The target is a bacterial protein containing a hydantoinase B/oxoprolinase domain, and its sequence here may cover just one domain. The site consists mostly of beta strands, with some adjoining loops.

Target sequence: MCAAGEGGNTGITIGGYDADRNPFIFVEFVCGSWGGRYDKDGIEGITNWCENLCNTPVEVVEAEHPVRIEQYGFVPDTGGAGKFRGGLALIRDYRLLEEEAVLQVRSDRRRFLPYGLQGGKPGTPSLNILNPDGEHRVLPTQFTMTMKRGDLLRHIMPGGGGYGVPWERDIERVLDDLRNEKITPEYARKAYGVVVDPVTLEVDEAATAALRQQMQREHQQ

Starting minibinder, 93 residues: ERYLSESFFEAMRQLRELAREYESLTDPEERRELRRRAAEIVMADPDFAEEFGLVRRVMRNAAEENPELRREYRQMMRALRNLGVYLAGDDDQ

The two are predicted to dock like this:
């Protein structure tokens, strides 16, 4: 059985000279998230199937490299909506600790989103942002540039596509997504037709049923 | 699908030669030059990071089931680190 579209992969290379003028080059392959399938949600990062490669563990990168990982995690609301949700987009921030280096990025999935299947929604695009808390410069999917000490590259991987129509997702699974902060209450309402109290996460069953009926009717038009 | 480029195979050939040369040198300045050349080889191929990541996955999976391949995999990763090529993943396992 086919899975919904997976997030693309990203190659990141940072090369320069360390404090002792020794050349270094940091190379990372960042795995994309998987799409949903007919019987399960997509996963973030590692699978037993095709793309078994993992992102570099934070401890290894920081211990011996002139590059520091300052954020690693997933982005809420980025797995393609579906009866089975796509895997969430991964985020990783790379800070240059040496005076300067050349950064090369080859990423994908900005324009052509990971597809959904059987009524599932597409995943989310990739993003490359230089200095998100400063100049906030959005970069293309593939580029080469000079980084200076203290520059931070934020890379957001694509989220995987969803499988099956979203209003058929088991409400308890939507609640699990909310509790695990994989989606926000607003997203649960808009994408899944699930209405919750944003503080307690208690389901408004009548509002949910009505909204899901509306979504189903609009889909059939 | 994931087809490896001719430039990737050439880059790996060159890196293997540099790794062999690195093992025969003790002078820090000569070793620094080999690291400079390794960085140039990697930077010249903008697809290197992705293609190497794909190859490493295949080799790591094969190494889990074959002790000799596991030794060869670990030797390769250590050789690249000596050349100043720092790689992602769990290559310490």
């Amino acid at each position: 059985m086919c899975a919904a579209g997976e997030g693309g992969n990203t190659g990141i290379t940072i090369g320069g000279y360390d404090a002792d003028r020794n050349p270094f080059i940091f190379v990372e392959f960042v795995c994309g998230s998987w799409g949903g399938r007919y019987d399960k949600d997509g996963i973030e990062g590692i699978t037993n199937w095709c793309e078994n490669l993992c992102n570099t563990p934070v401890e290894v990168v920081e211990a011996e490299h002139p590059v520091r990982i300052e954020q690693y995690g997933f982005v809420p609301d980025t797995g393609g909506a579906g009866k089975f949700r796509g895997g969430l987009a991964l985020i990783r921030d790379y800070r240059l600790l040496e005076e300067e280096a050349v950064l090369q990025v080859r990423s994908d999935r900005r324009r052509f989103l990971p597809y959904g299947l059987q009524g599932g929604k597409p995943g989310t695009p990739s993003l490359n942002i230089l200095n998100p808390d400063g100049e906030h410069r959005v970069l293309p999917t593939q580029f080469t540039m000079t980084m200076k000490r203290g520059d931070l590259l934020r890379h957001i991987m694509p989220g995987g596509g969803g499988y099956g129509v979203p209003w058929e997702r088991d409400i308890e699974r939507v609640l699990d997504d909310l509790r695990n902060e994989k989606i926000t209450p607003e997203y649960a309402r808009k994408a899944y037709g699930v209405v919750v109290d944003p503080v307690t996460l208690e389901v408004d069953e009548a509002a949910t049923a009505a909204l899901r009926q509306q979504m189903q009717r609009e889909h059939q038009q | 699908e994931r087809y490896l480029s001719e430039s990737f195979f050439e880059a790996m050939r060159q890196l293997r030669e540099l790794a062999r040369e690195y093992e025969s040198l003790t002078d820090p300045e000569e070793r620094r030059e080999l690291r400079r050349r390794a960085a140039e080889i990697v930077m010249a191929d903008p697809d290197f990071a992705e293609e190497f990541g794909l190859v490493r996955r295949v080799m790591r999976n094969a190494a889990e089931e074959n002790p000799e391949l596991r030794r060869e995999y670990r030797q390769m990763m250590r050789a690249l680190r000596n050349l100043g090529v720092y790689l992602a993943g769990d290559d310490d396992q």

Initially, the binder's helix 2 lies against target residues including P23, I25 and Q104, while helix 3 meets target G11, F29 and R106. A loop near the binder's C-terminus forms backbone hydrogen bonds with target I25 and V27.

Every structure and outcome here reflects a computed view of the interface, with nothing measured in a lab. Each round makes swaps in the incumbent, the best binder so far.

Q: Does swapping R to S at position 57 and G to F at position 84 leave the target more firmly bound?

A: No, the predicted grip is about as firm, so the start remains the incumbent. Position 57 has no steady contact either way. Loop position 84 trades a backbone hydrogen bond with target I25 for packing against it. The pose shifts, and contacts gained elsewhere may offset those lost.

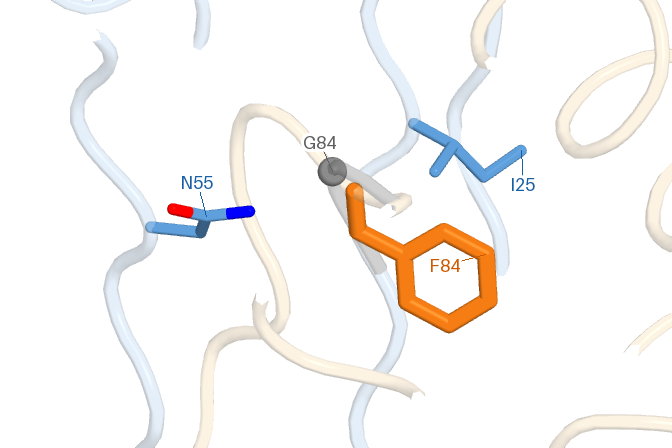
G to F at position 84, with the old binder overlaid on the new pose, shows the old residue in gray, the new in orange, and target I25 and N55 in blue. Throughout, dashed lines are the polar contacts of just the one model drawn; the discussion ignores those that don't recur across predictions.

Q: Verdict on A to V at position 49, Y to A at position 86 and L to T at position 87?

A: Predicted to be detrimental, with no reliable placement of the binder. Previously, binder A49 meets target G11, binder Y86 meets target F24 and H65, and binder L87 meets target V27. Lost hydrophobic packing in the loop or crowding at position 49 could be responsible.

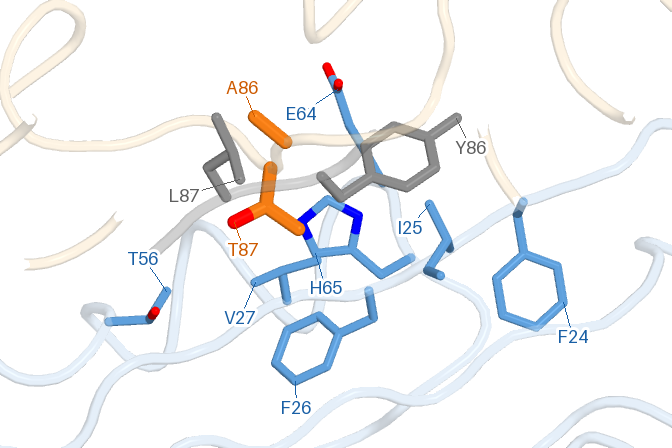
Y to A at position 86 and L to T at position 87 are overlaid on the earlier pose near target F24, V27 and H65.

Q: How does the binder fare with R to M at position 36, F to V at position 48 and G to K at position 53?

A: It is predicted to fare worse, and its pose becomes uncertain. In the incumbent, R36 rests on target P23, while positions 48 and 53 graze target V27 and F29 respectively. A long, charged lysine may suit that nonpolar surface poorly, though no swap is isolated.

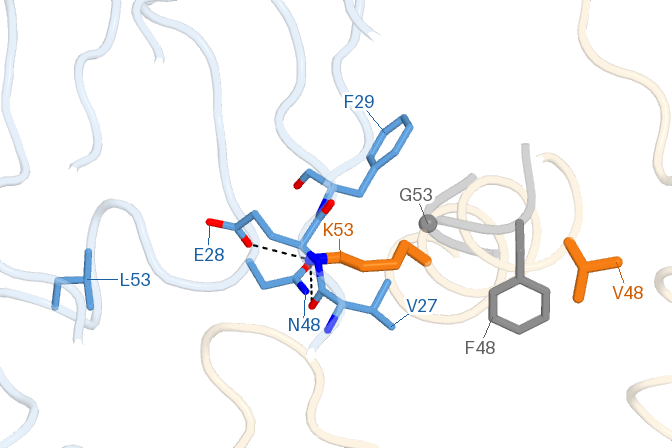
G to K at position 53 and F to V at position 48 appear with target V27 and F29.

Q: Briefly: Y to F at position 73 and binding?

A: Essentially no predicted effect. Neither ring, on helix 4, touches the target steadily, so the hydroxyl probably contributes little to the interface.

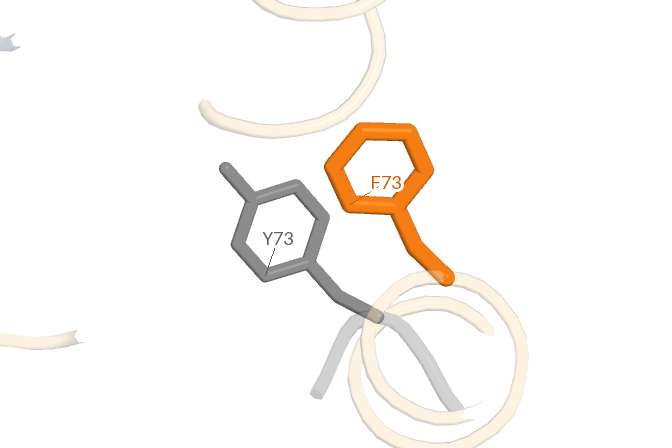
Y to F at position 73 has no target residue close enough to draw.

Q: Is the binder stronger with V to S at position 42 and A to H at position 49?

A: No, it is predicted to be weaker, without a dependable pose. Binder V42, on helix 2, normally covers target I25. Serine may give up that hydrophobic contact, while histidine may be too large where alanine approaches target G11.

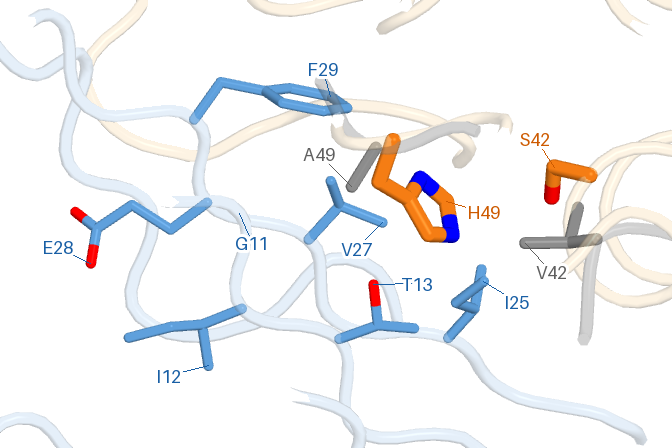
A to H at position 49 and V to S at position 42 appear with target G11 and I25.

Q: Do F to Y at position 48, A to V at position 49 and R to D at position 56 make a better binder?

A: No, a worse one is predicted, with uncertain placement. Of these helix 3 residues, only A49 originally packs against the target, at G11. Branched valine may crowd that spot, although the added hydroxyl or reversed charge could also matter.

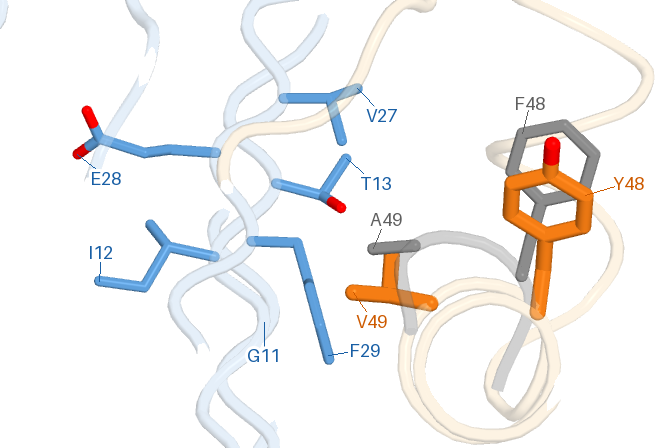
A to V at position 49 and F to Y at position 48 appear with target G11, I12 and V27.

Q: Is the target held more firmly after D to E at position 47, R to L at position 57 and A to R at position 88?

A: No, about as firmly in the prediction. Position 47 loses its salt bridge to target R106, while binder L57 gains packing on target W49. Binder R88 forms a salt bridge with target E28 but approaches the like charge of target R92. These effects may cancel.

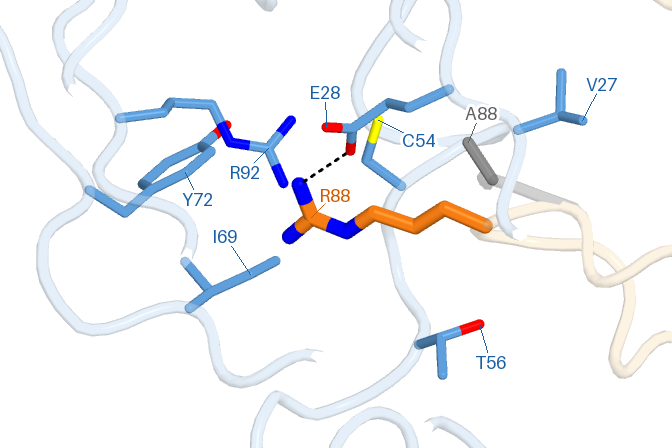
A to R at position 88 appears with target E28, I69 and R92.

Q: Verdict on R to S at position 35 and G to I at position 89?

A: Detrimental as modelled, and no convincing pose emerges. Beforehand, binder R35 leans on target P23 and binder G89 makes a backbone hydrogen bond to target T56. Serine may be too short, or isoleucine may restrict the loop's shape.

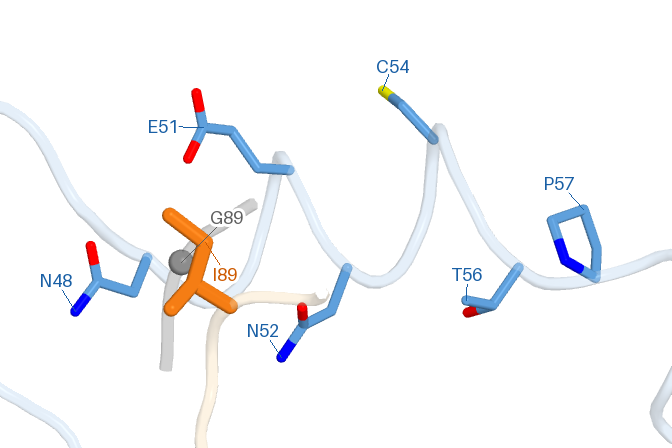
G to I at position 89 appears with target N52, C54 and T56.

Q: How does the variant with A to L at position 49 and A to V at position 88 fare?

A: It fares worse in the prediction and cannot be placed reliably. The alanines contact target G11 and E28 respectively. Every enlargement of position 49 so far accompanies a loss, suggesting limited room, though none is tested alone.

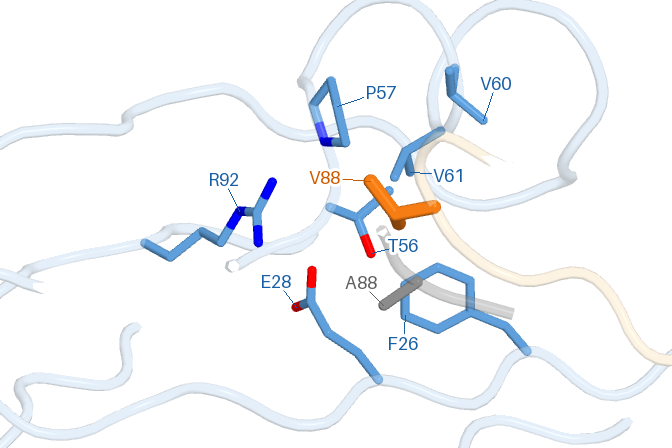
A to V at position 88 is overlaid on the earlier pose near target F26 and E28.

Q: Briefly: R to K at position 2 and binding?

A: No appreciable computed effect, so the start is still the incumbent. This loop swap preserves the charge and goes from no steady contact to merely brushing target N9.

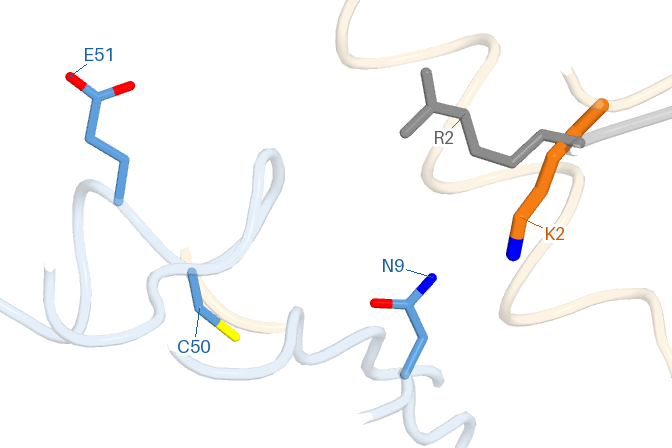
R to K at position 2 appears with target N9, C50 and E51.

Q: Does A to L at position 39 give a stronger binder?

A: Yes, it is predicted to be far stronger and becomes the incumbent. Alanine, on helix 2, only skims target F24 and I25, whereas leucine packs against target G15, G16, Y17, P23 and I25. The glycines plausibly leave a hollow that the larger hydrophobic side chain fills. Nearby, binder R36 moves from target P23 to Y17, and binder M43 from target I25 to G15.

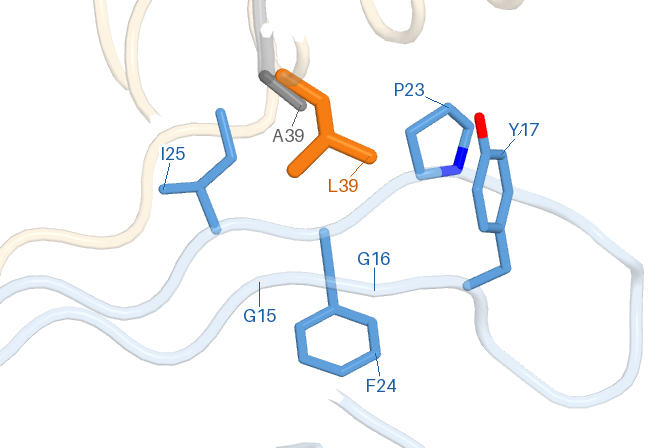
A to L at position 39 appears with target G15, G16, Y17, P23 and I25.

Q: Do M to F at position 43, D to P at position 47 and R to V at position 60 make a better binder?

A: No, the modelled binder is worse. Binder F43 retains methionine's packing but loses the backbone hydrogen bond to target Q104. Positions 47 and 60 exchange salt bridges with target R106 and E51 for packing on target R106 and L53. The new packing may not repay those polar losses.

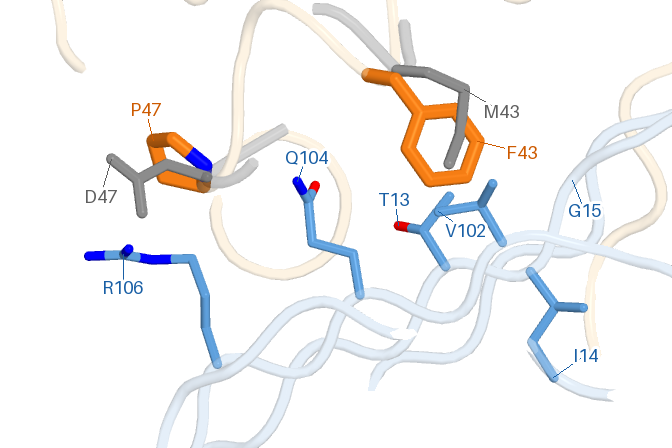
M to F at position 43 and D to P at position 47 appear with target T13, Q104 and R106.

Q: Do F to L at position 52, R to Q at position 57 and D to A at position 90 tighten the hold on the target?

A: Yes, the predicted hold is firmer, and all three carry forward. Binder L52 now grazes target V27, position 57 loosens its contact with target C31, and position 90 loses a backbone hydrogen bond to target N52. These contacts do not explain the gain.

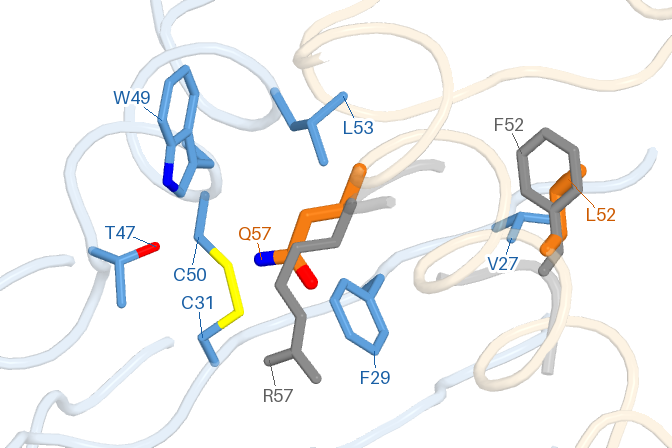
R to Q at position 57 and F to L at position 52 appear with target V27, C31 and W49.

Q: Verdict on V to E at position 42?

A: Severely detrimental in the prediction, leaving no trustworthy pose. Valine sits against target I25, and burying a carboxylate on that hydrophobic side chain would probably strip away its water without compensation.

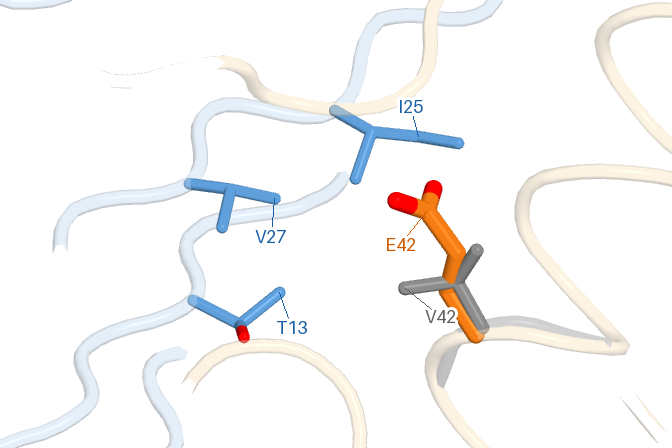
V to E at position 42 is overlaid on the earlier pose near target T13, I25 and V27.

Q: How does the binder fare with N to L at position 61, G to F at position 84 and G to K at position 89?

A: It is predicted to fare worse. Position 61 loses a faint contact with target W49, while binder F84 and K89 pack on target I25 and V60 respectively. Positions 84 and 86 both lose backbone hydrogen bonds to target I25, suggesting that the loop's pairing is disturbed.

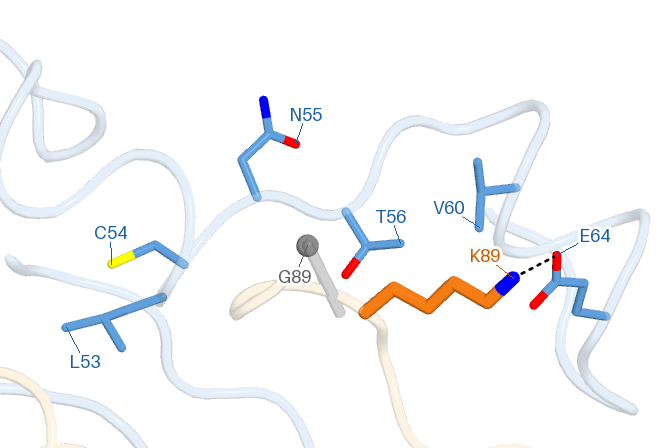
G to K at position 89 appears with target T56 and V60.

Q: Briefly: L to A at position 39, R to F at position 56 and binding?

A: They greatly impair predicted binding. Binder A39 keeps only target I25, and the pose shifts. Binder F56 gains packing on target F29 and W49, but the earlier single swap at position 39 suggests that losing leucine dominates.

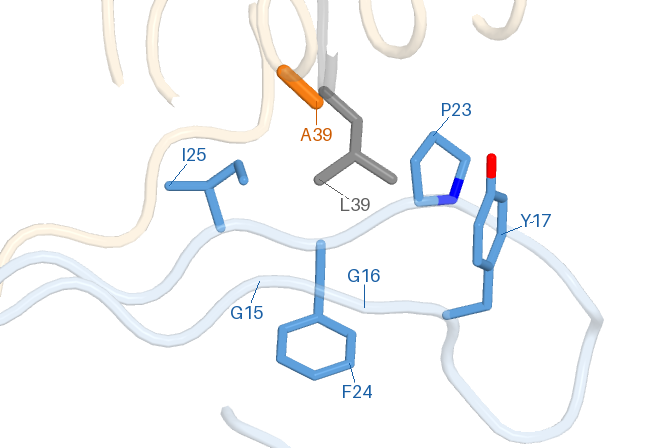
L to A at position 39 appears with target G15, Y17 and I25.

Q: Is the binder stronger with E to I at position 50 and A to P at position 88?

A: Yes, it is computed to be stronger and becomes the incumbent. On helix 3, isoleucine packs against target T10 and G11, where glutamate makes only glancing contacts. Proline, lacking an amide hydrogen, loses the backbone bond to target V27 but rests on target F26 and E28 and may stiffen the loop. Either swap could supply the gain.

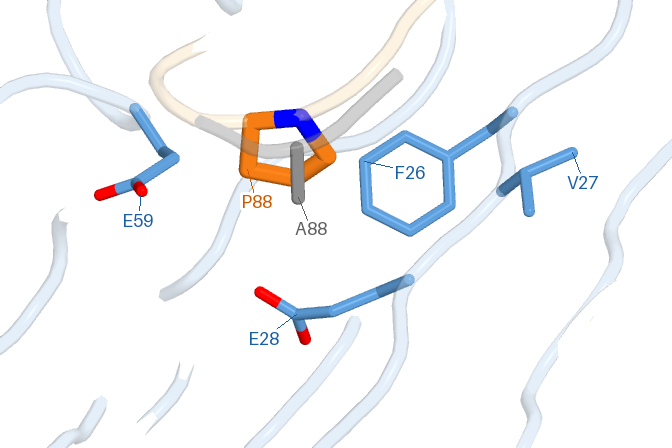
A to P at position 88 appears with target F26, V27 and E28.

Q: Do L to A at position 39 and V to I at position 85 make a better binder?

A: No, a far worse one is predicted. Position 39 again retreats to target I25 alone, and binder I85 only brushes target I25 and V27, where valine packs. The missing leucine is the likely main cause, though the loop swap may contribute.

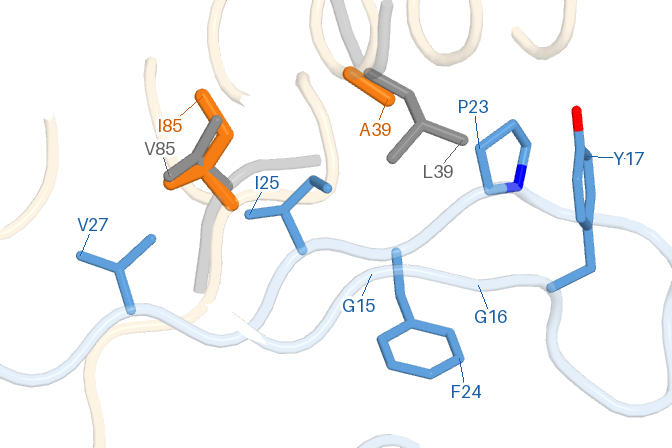
L to A at position 39 and V to I at position 85 appear with target Y17, I25 and V27.

The best design overall carries L39, I50, L52, Q57, P88 and A90. It is predicted to bind far better than the start, with a confidently modelled interface.

Final sequence: ERYLSESFFEAMRQLRELAREYESLTDPEERRELRRRALEIVMADPDFAIELGLVRQVMRNAAEENPELRREYRQMMRALRNLGVYLPGADDQ

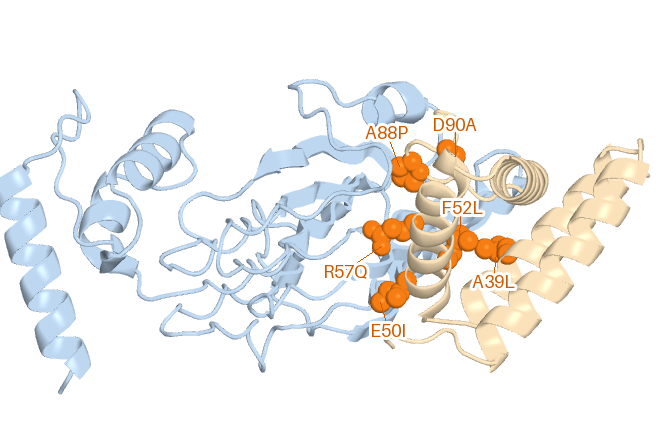
The final complex shows the target in pale blue, the binder in pale orange, and side chains that differ from the start as orange spheres.

The predictions favor, above all, a hydrophobic face on binder helix 2. Leucine at position 39, over target G15, G16 and Y17, and valine at position 42, against target I25, have the clearest support. Binder M43 extends this face toward target V102 and Q104.

On helix 3, they favor a small alanine at position 49 and, with its separate contribution uncertain, a nonpolar isoleucine at position 50. Binder D47 pairs with target R106, although that bridge may be dispensable. In the loop, binder G84 and Y86 supply backbone pairing, while binder V85, Y86, L87 and P88 pack along target F24 to E28.

The predictions argue most strongly against shrinking position 39 or putting a negative charge at position 42. More tentatively, since these swaps come with others, they disfavor bulk at positions 49 and 89 and the loss of hydrophobic side chains at positions 86 and 87.